Nanobody variants against a DUF1508 domain-containing protein

The target, a DUF1508 domain-containing protein from Micromonosporaceae: MRYQFHRTRGGQVIWRLVGLNNRILGVSPGSFAGVQAAAEAVQNVRDRASAGSVAVARDATRRWRWSIVDAEFGVLAVASHGYELRITCEAAVQRFMESATSAVIDETLGRRGRFWRPTAE

The starting binder, a 117-residue nanobody: EVQLVESGGGLVQPGRSLTLSCAASGFTVSSNNMGWYRQAPGKQRELVAAIIRGTEFYADSVKGRFTISRDNAKNSIYLQMNSLRPEDTALYYCAAFQNGFSQKAYWGQGTQVTVSS

Modelled complex:
Amino acid sequence: MRYQFHRTRGGQVIWRLVGLNNRILGVSPGSFAGVQAAAEAVQNVRDRASAGSVAVARDATRRWRWSIVDAEFGVLAVASHGYELRITCEAAVQRFMESATSAVIDETLGRRGRFWRPTAE
Amino acid sequence: EVQLVESGGGLVQPGRSLTLSCAASGFTVSSNNMGWYRQAPGKQRELVAAIIRGTEFYADSVKGRFTISRDNAKNSIYLQMNSLRPEDTALYYCAAFQNGFSQKAYWGQGTQVTVSS
Repeated sequence: MRYQFHRTRGGQVIWRLVGLNNRILGVSPGSFAGVQAAAEAVQNVRDRASAGSVAVARDATRRWRWSIVDAEFGVLAVASHGYELRITCEAAVQRFMESATSAVIDETLGRRGRFWRPTAE
Repeated sequence: EVQLVESGGGLVQPGRSLTLSCAASGFTVSSNNMGWYRQAPGKQRELVAAIIRGTEFYADSVKGRFTISRDNAKNSIYLQMNSLRPEDTALYYCAAFQNGFSQKAYWGQGTQVTVSS
């Protein structure tokens, strides 16, 4: 299990938690100004998602979506897509929560094949 | 600066309705995840309703009775609370989950809802 960073067309960054065969387990609830902000958000996810509050609901297309909410840091993570069955959606968020703490950060910036470049601090 | 101002709380009898409002400034509600939380005396703050990436989420205890909505022209969100019960008594907070440097949550000061006969 690994967190990947991807650059959007607007130059912002999102993160994804990916498992085997690049299956997406969950995604950032929005986008970030840069990789550093996204990496900090991933640290909050690693630290808090397993004990977060789970919400499950139907979206506009009548498919099930999950979110994980923290009382201090707000929305930590969301489903990458809608699920046809509620029980499948509930199982998906449990897999995310079980993986969130132990998943490693992939240093490569995805989508355009660019490597992540740590800032000199 | 992000500011959230709640209004519409009060004392009501069981079975009645209230509408809570949250006016936002310093960001656009249509571009952000927004929600309502509540905290009853002696309990932890809990999610009541939220709009997350366009999906409306509700706590099981309020589902079918409460409705979250958004008015982009007024840069506001609302919580319509129907069939109020004494266990709905709490301080209700508006929350905004703005993306940026970190996943900061912004909270209003809250509005008190008291349901009693």

The site spanned strands, loops and a stretch of helix on the target. In the binder's CDR2 loop, I52 rested on target V75, R53 on target P29 and V78, and T55 on target D59, while F57 covered the target strand segments A55 to A57 and R65 to S67. In CDR3, F97 met target G74 and V75, N99 met target G30, and Q103 met target F32 and A41. Binder framework residue K63 lay near target R86, another positive charge.

Numbering is sequential along each chain and follows no antibody scheme. All structures and outcomes here were predicted by computer, and none was tested experimentally. Each variant was made from the running best, initially the starting binder, and mutations always refer to the binder.

1. The modeled complex suggested that T55Q+A105E loosened binding relative to the starting binder. T55 had rested against target D59, and A105 in CDR3 had grazed target E72, F73 and G74. The variant could not be placed with confidence. A new glutamate near target E72 may have brought like charges together, although the longer side chain at position 55 could also have contributed.

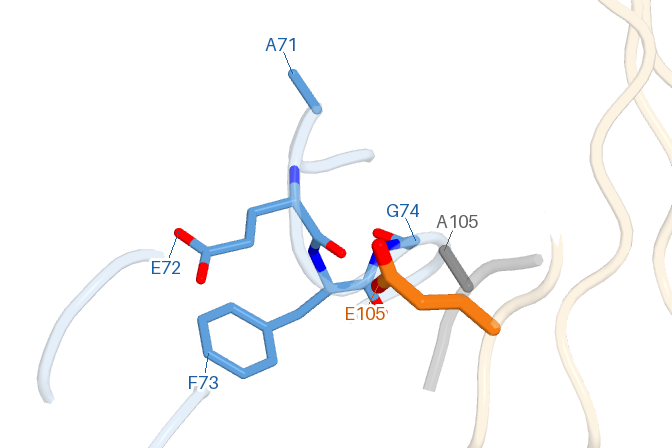
A105E laid onto the earlier design's pose near target A71 to G74, with the old side chain gray, the new one orange and target residues blue. Here and below, any dashes link polar atoms that lie close in one sampled model; the description keeps to bonds found in a majority of the models.

2. N33W+E56T against the running best gave a large predicted advantage to the running best. N33 in CDR1 had only brushed target P29, as E56 in CDR2 had target A57, and no reliable binding arrangement emerged afterward. A light contact need not mean spare room, so tryptophan may have been too bulky, but its effect was not isolated.

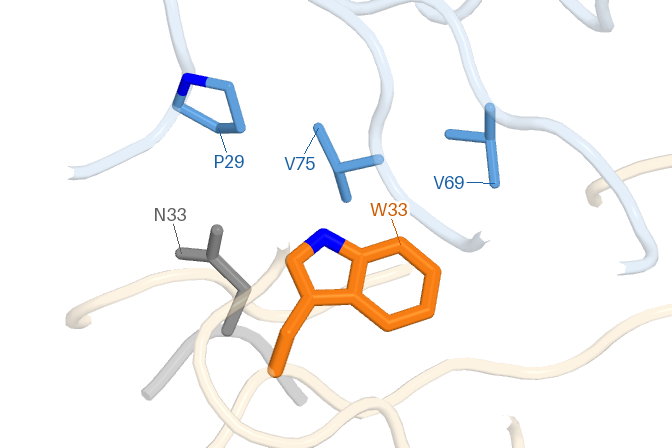
N33W beside target P29, V69 and V75.

3. E56T+N99D yielded a binder predicted to grip the target less firmly. E56 had been marginal at target A57, whereas N99 had sat against the target loop at G30. The variant's placement was uncertain. Aspartate resembles asparagine in shape, but its charge is costly to shield from water, which offered one possible explanation.

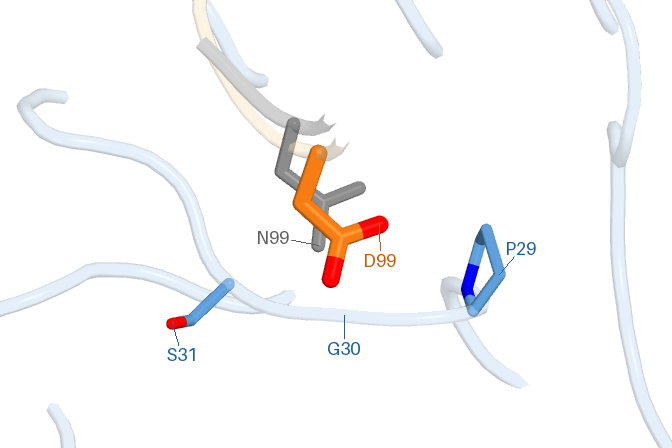
N99D beside target P29, G30 and S31.

4. R53K+F57W was classed in the predictions as strongly affinity-lowering. R53 had leaned on target P29 and V78, and F57 had spread across the strand surface around target A57 and W66. No dependable complex replaced that arrangement. Both mutations preserved chemical class, yet lysine lacks arginine's flat guanidinium group and tryptophan needs more room than phenylalanine, so either could have spoiled the fit.

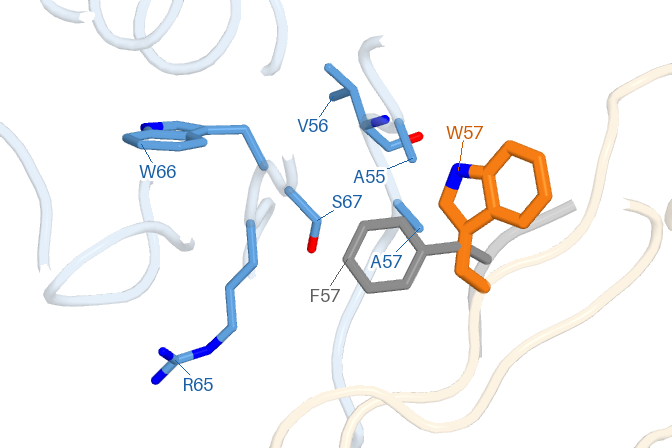
F57W with target A55 to A57 and R65 to S67.

5. I52L+F101Y made for a better predicted binder and became the running best. L52 kept the contact with target V75, and Y101 in CDR3 settled against target A33, whereas F101 had only skimmed target A37. Elsewhere in the binder, R53 gained a hydrogen bond to the backbone of target S28, F97 reached target V69, and N99 traded target G30 for F32. The loops seemed to have seated better, though neither mutation could take sole credit.

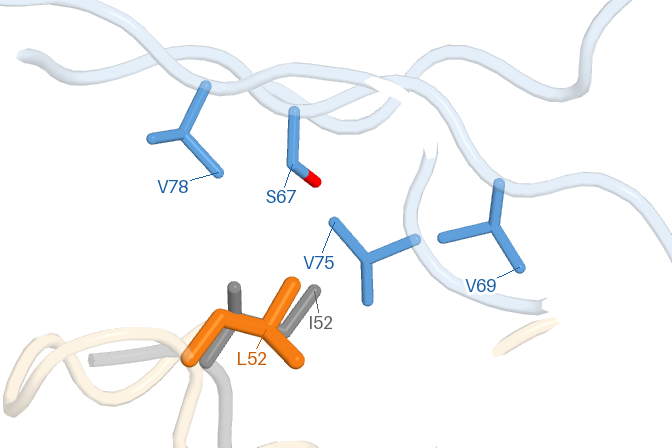
I52L among target S67, V69, V75 and V78.

6. Modeling suggested that F57D+F97L greatly loosened binding. The rings of F57 and F97 had covered, respectively, the strands around target A57 and the patch formed by target V69, G74 and V75. Without them the binder had no convincing position. A small, charged aspartate was probably a poor substitute for a broad nonpolar ring, and leucine may have added to the loss.

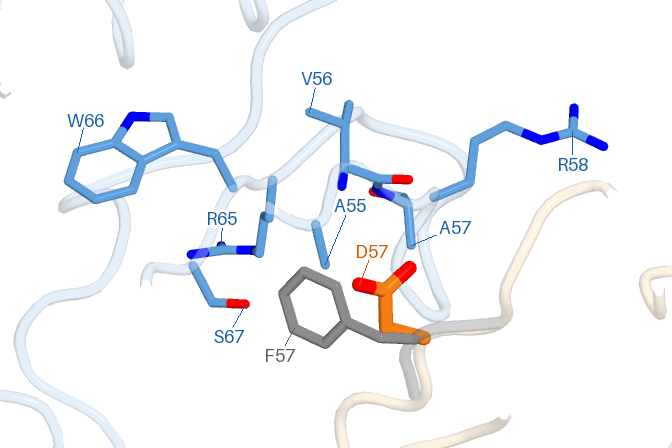
F57D laid onto the earlier design's pose, with target A55 to R58 and R65 to S67.

7. Between Y101S and the running best, predicted binding heavily favored the running best. Y101 had lain against target A33, and with serine the complex was no longer well defined. This single mutation showed that a hydroxyl on a short side chain could not stand in for tyrosine here.

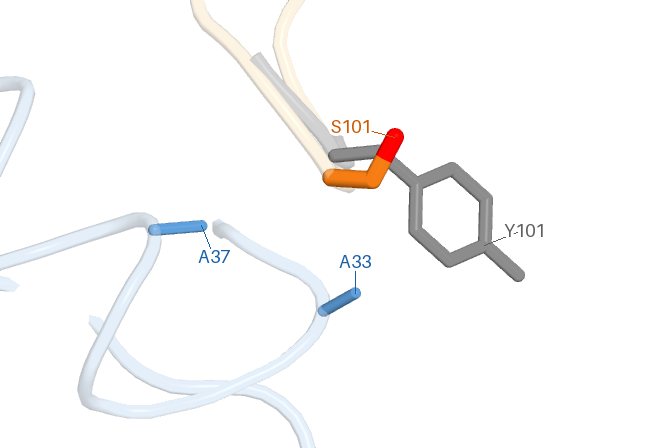
Y101S near target A33 and A37.

8. T55N+A105K produced a binder expected to hold the target far less firmly. In the running best, T55 contacted target D59 and R65, and A105 shared a backbone hydrogen bond with target E72. The variant found no trustworthy fit. Lysine might seem a natural partner for that glutamate, but the existing bond ran between main chains, where a long side chain may simply have got in the way. T55N remained an equally possible cause.

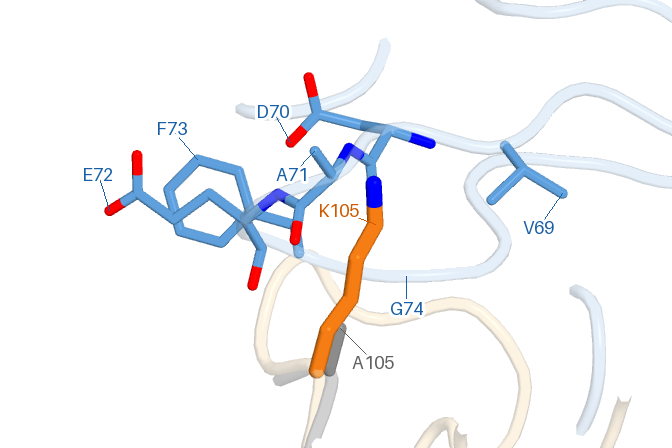
A105K laid onto the earlier design's pose, beside target V69 to G74.

9. Q103L+K104W was predicted to be sharply affinity-lowering. Q103 had nestled against target A41 and F73 while hydrogen bonding to target N44 and the backbone of target V75. K104 had paired its backbone with that of target F73. The new contacts could not be established, but leucine cannot make glutamine's side-chain hydrogen bonds, and the neighboring tryptophan may have caused crowding.

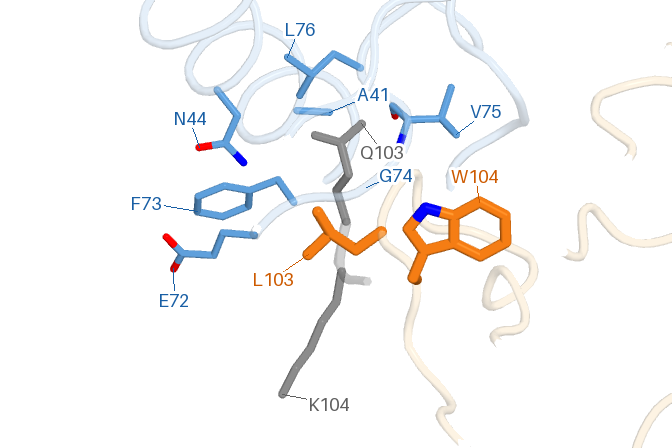
Q103L+K104W with target A41, N44 and E72 to L76.

10. F97I made for a much worse binder in the predictions. F97 had lain over target V69, G74 and V75, and the isoleucine variant could not be reliably positioned. Hydrophobicity alone was apparently insufficient. A flat ring can lie close to the backbone exposed at a glycine, which a shorter, branched side chain may have been unable to do.

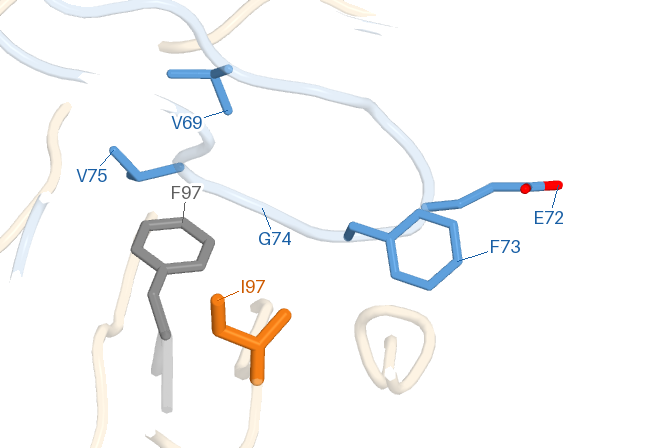
F97I with target V69 and E72 to V75.

11. The model indicated that R53K+F97I loosened binding substantially. R53 had combined its hydrogen bond to the backbone of target S28 with contacts at target P29 and V78, while F97 had occupied the patch around target G74. Again the binding geometry was unresolved. Since F97I alone had fared very badly, this pair revealed little about lysine at position 53.

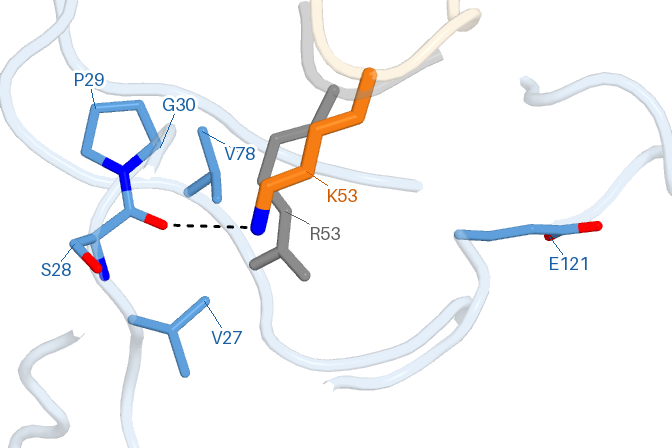
R53K with target V27 to G30, V78 and E121.

12. T55S+F97L against the running best left the running best far ahead in predicted binding. T55 had touched target D59 and R65, and F97 target V69, G74 and V75, but the variant lacked a credible placement. The result fitted a preference for a ring at position 97, although losing threonine's methyl group could also have mattered.

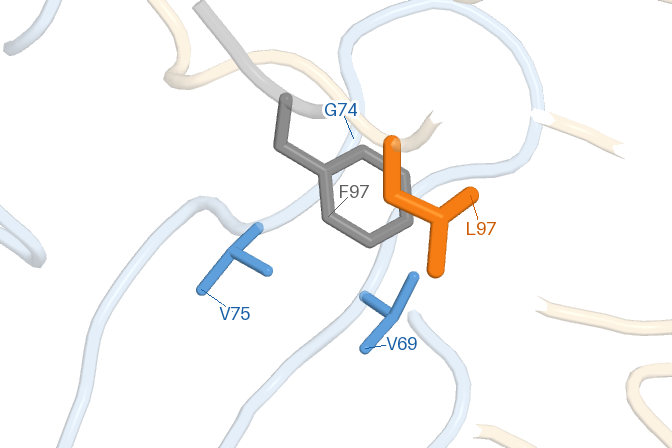
F97L beside target V69, G74 and V75.

13. Y58R+G100I gave a binder with a far weaker predicted grip. Y58 in CDR2 had only grazed target V56 and A57, whereas G100 in CDR3 had formed backbone hydrogen bonds with target S31 and A33. The variant adopted no clear binding mode. Glycine allows close approaches and backbone angles that isoleucine resists, making G100I a plausible, though unisolated, cause.

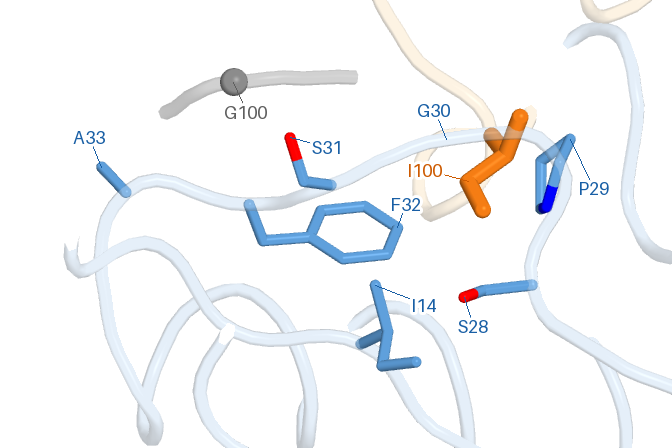
G100I laid onto the earlier design's pose, with target I14 and S28 to A33.

14. Y58P+Y101R was computed to be strongly affinity-lowering. Y58 had sat at the edge of target V56 and A57, and Y101 against target A33. Where their replacements lay was uncertain. Proline may have distorted the backbone beside binder F57, or arginine may have suited the small nonpolar alanine poorly.

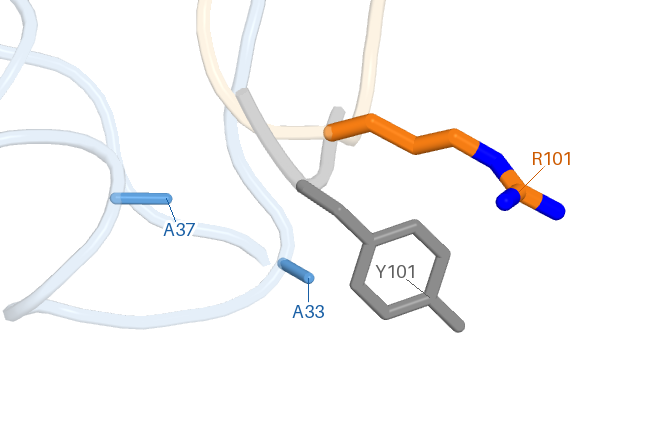
Y101R near target A33 and A37.

15. N99V made for a better binder in the model and was carried forward as the running best. N99 had contacted target F32, and V99 kept that contact while also reaching target G30. The gain belonged to this mutation alone, probably because a compact nonpolar side chain matched the glycine and phenylalanine surface better than a polar amide did.

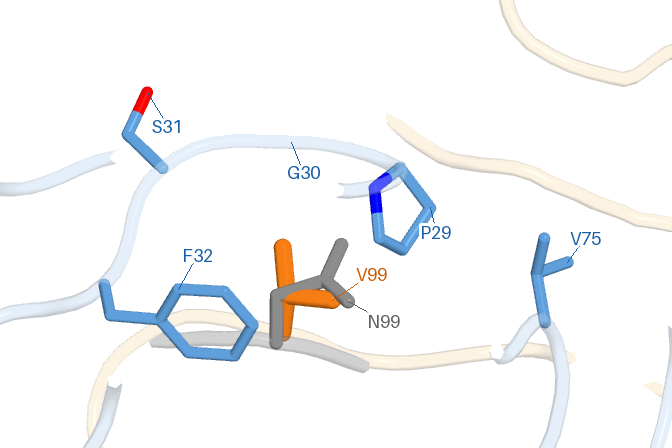
N99V with target P29 to F32 and V75.

16. The modeled complex suggested that F57Y+Q103N loosened binding. Y57 retained most of the strand contacts but lost target V56. N103 still touched target A41 but lost target F73 and the hydrogen bonds to target N44 and V75, perhaps because its amide had too short a reach. The whole binder shifted, bringing Q98 against target F32 and Y101 against target Q12 and S31. Meanwhile R53 lost its bond to target S28, F97 left target V69, and V99 left target G30.

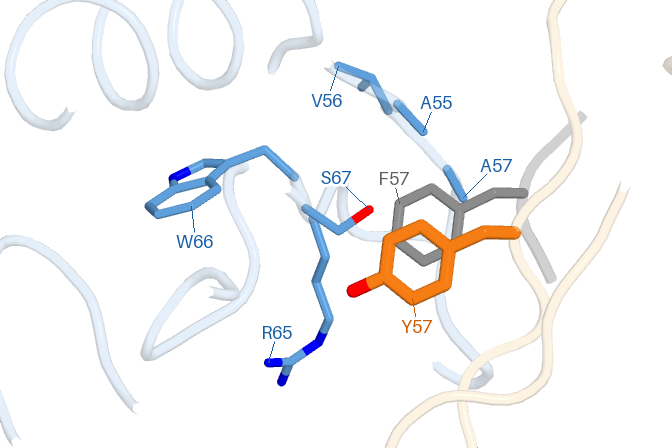
F57Y with target A55 to A57 and R65 to S67.

17. S30G+Y101G against the running best gave the predicted advantage to the running best. Binder position 30, in CDR1, had no consistent target contact before or after. G101 merely brushed target A33 and A37, V99 lost target F32, and K104 lost its backbone bond with target F73. Tyrosine may have helped seat CDR3, but the contacts did not explain why this variant suffered less than Y101S.

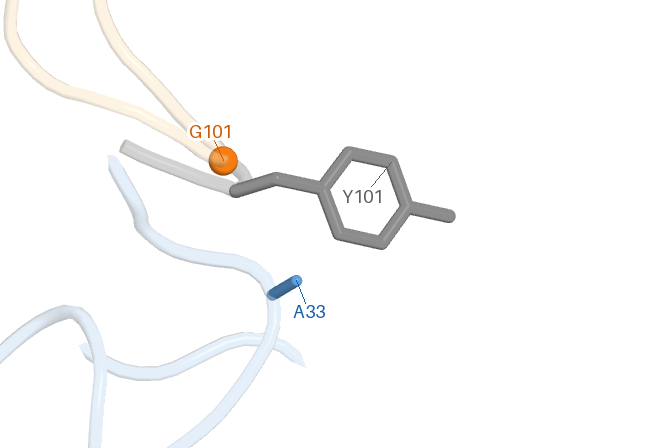
Y101G beside target A33.

18. L52I+Q98I yielded a binder predicted to grip the target far more firmly, and it became the running best. I52, the starting residue restored, kept target V75 and added target S67. Position 98 in CDR3 made no persistent target contact in either form. Binder D60 lost a salt bridge with target R86, and G100 and K104 lost backbone bonds with target S31 and F73, respectively. Closer packing at 52 or an indirect effect of I98 on loop shape may have helped, but the contacts did not account for so large a gain.

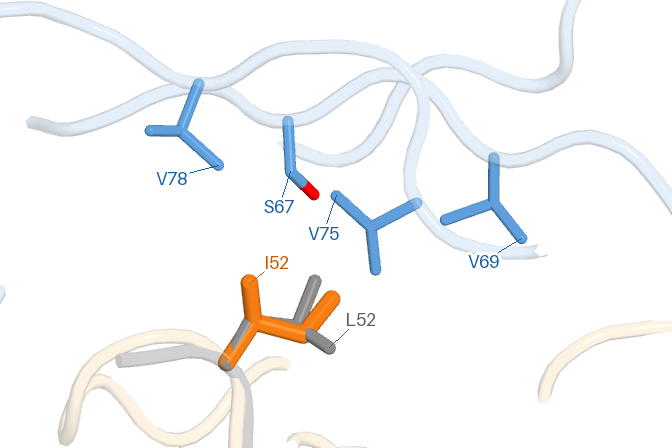
L52I among target S67, V69, V75 and V78.

The overall best design carried Q98I+N99V+F101Y relative to the start. It ranked far above the starting binder and had a confidently predicted interface.

Its sequence: EVQLVESGGGLVQPGRSLTLSCAASGFTVSSNNMGWYRQAPGKQRELVAAIIRGTEFYADSVKGRFTISRDNAKNSIYLQMNSLRPEDTALYYCAAFIVGYSQKAYWGQGTQVTVSS

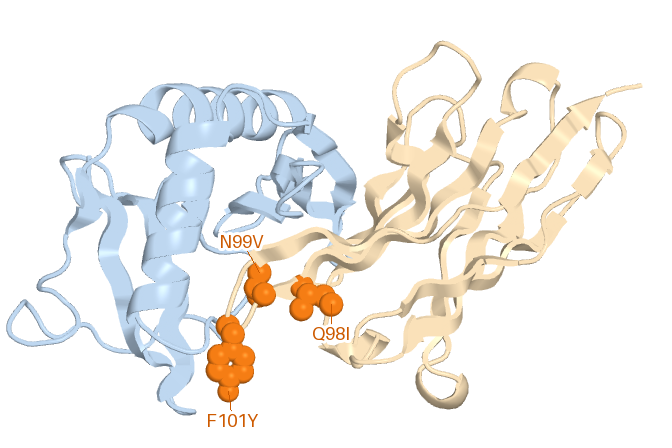
The whole final complex, with the target pale blue, the binder pale orange and the side chains that differ from the start as orange spheres.

Against this target, the predictions favored closely fitted nonpolar side chains supported by hydrogen bonds, largely to the target backbone. In CDR2, that meant F57 across the strands around target A57 and W66, a branched nonpolar residue at 52 against target V75, T55 beside target D59, and R53 reaching the backbone of target S28. These positions were only mutated alongside others, so their individual requirements remained tentative.

In CDR3, single mutations gave the clearest preferences: phenylalanine over isoleucine at 97 for target V69, G74 and V75, valine over asparagine at 99 for target G30 and F32, and tyrosine over serine at 101 for target A33. The favored design also kept G100 and A105 small, with their backbones bonded to target A33 and E72, and used the long amide side chain of Q103 to reach target N44 and V75. Binder N33 and W107 completed the interface with hydrogen bonds to the backbones of target P29 and A71.

The predictions disfavored variants that removed the rings at binder positions 57, 97 or 101, shortened Q103 or made it nonpolar, put a negative charge at 99, or added bulk at 33, 100 or 105. Even mutations within a chemical class often appeared in poorer variants, so shape and reach seemed to matter as much as polarity.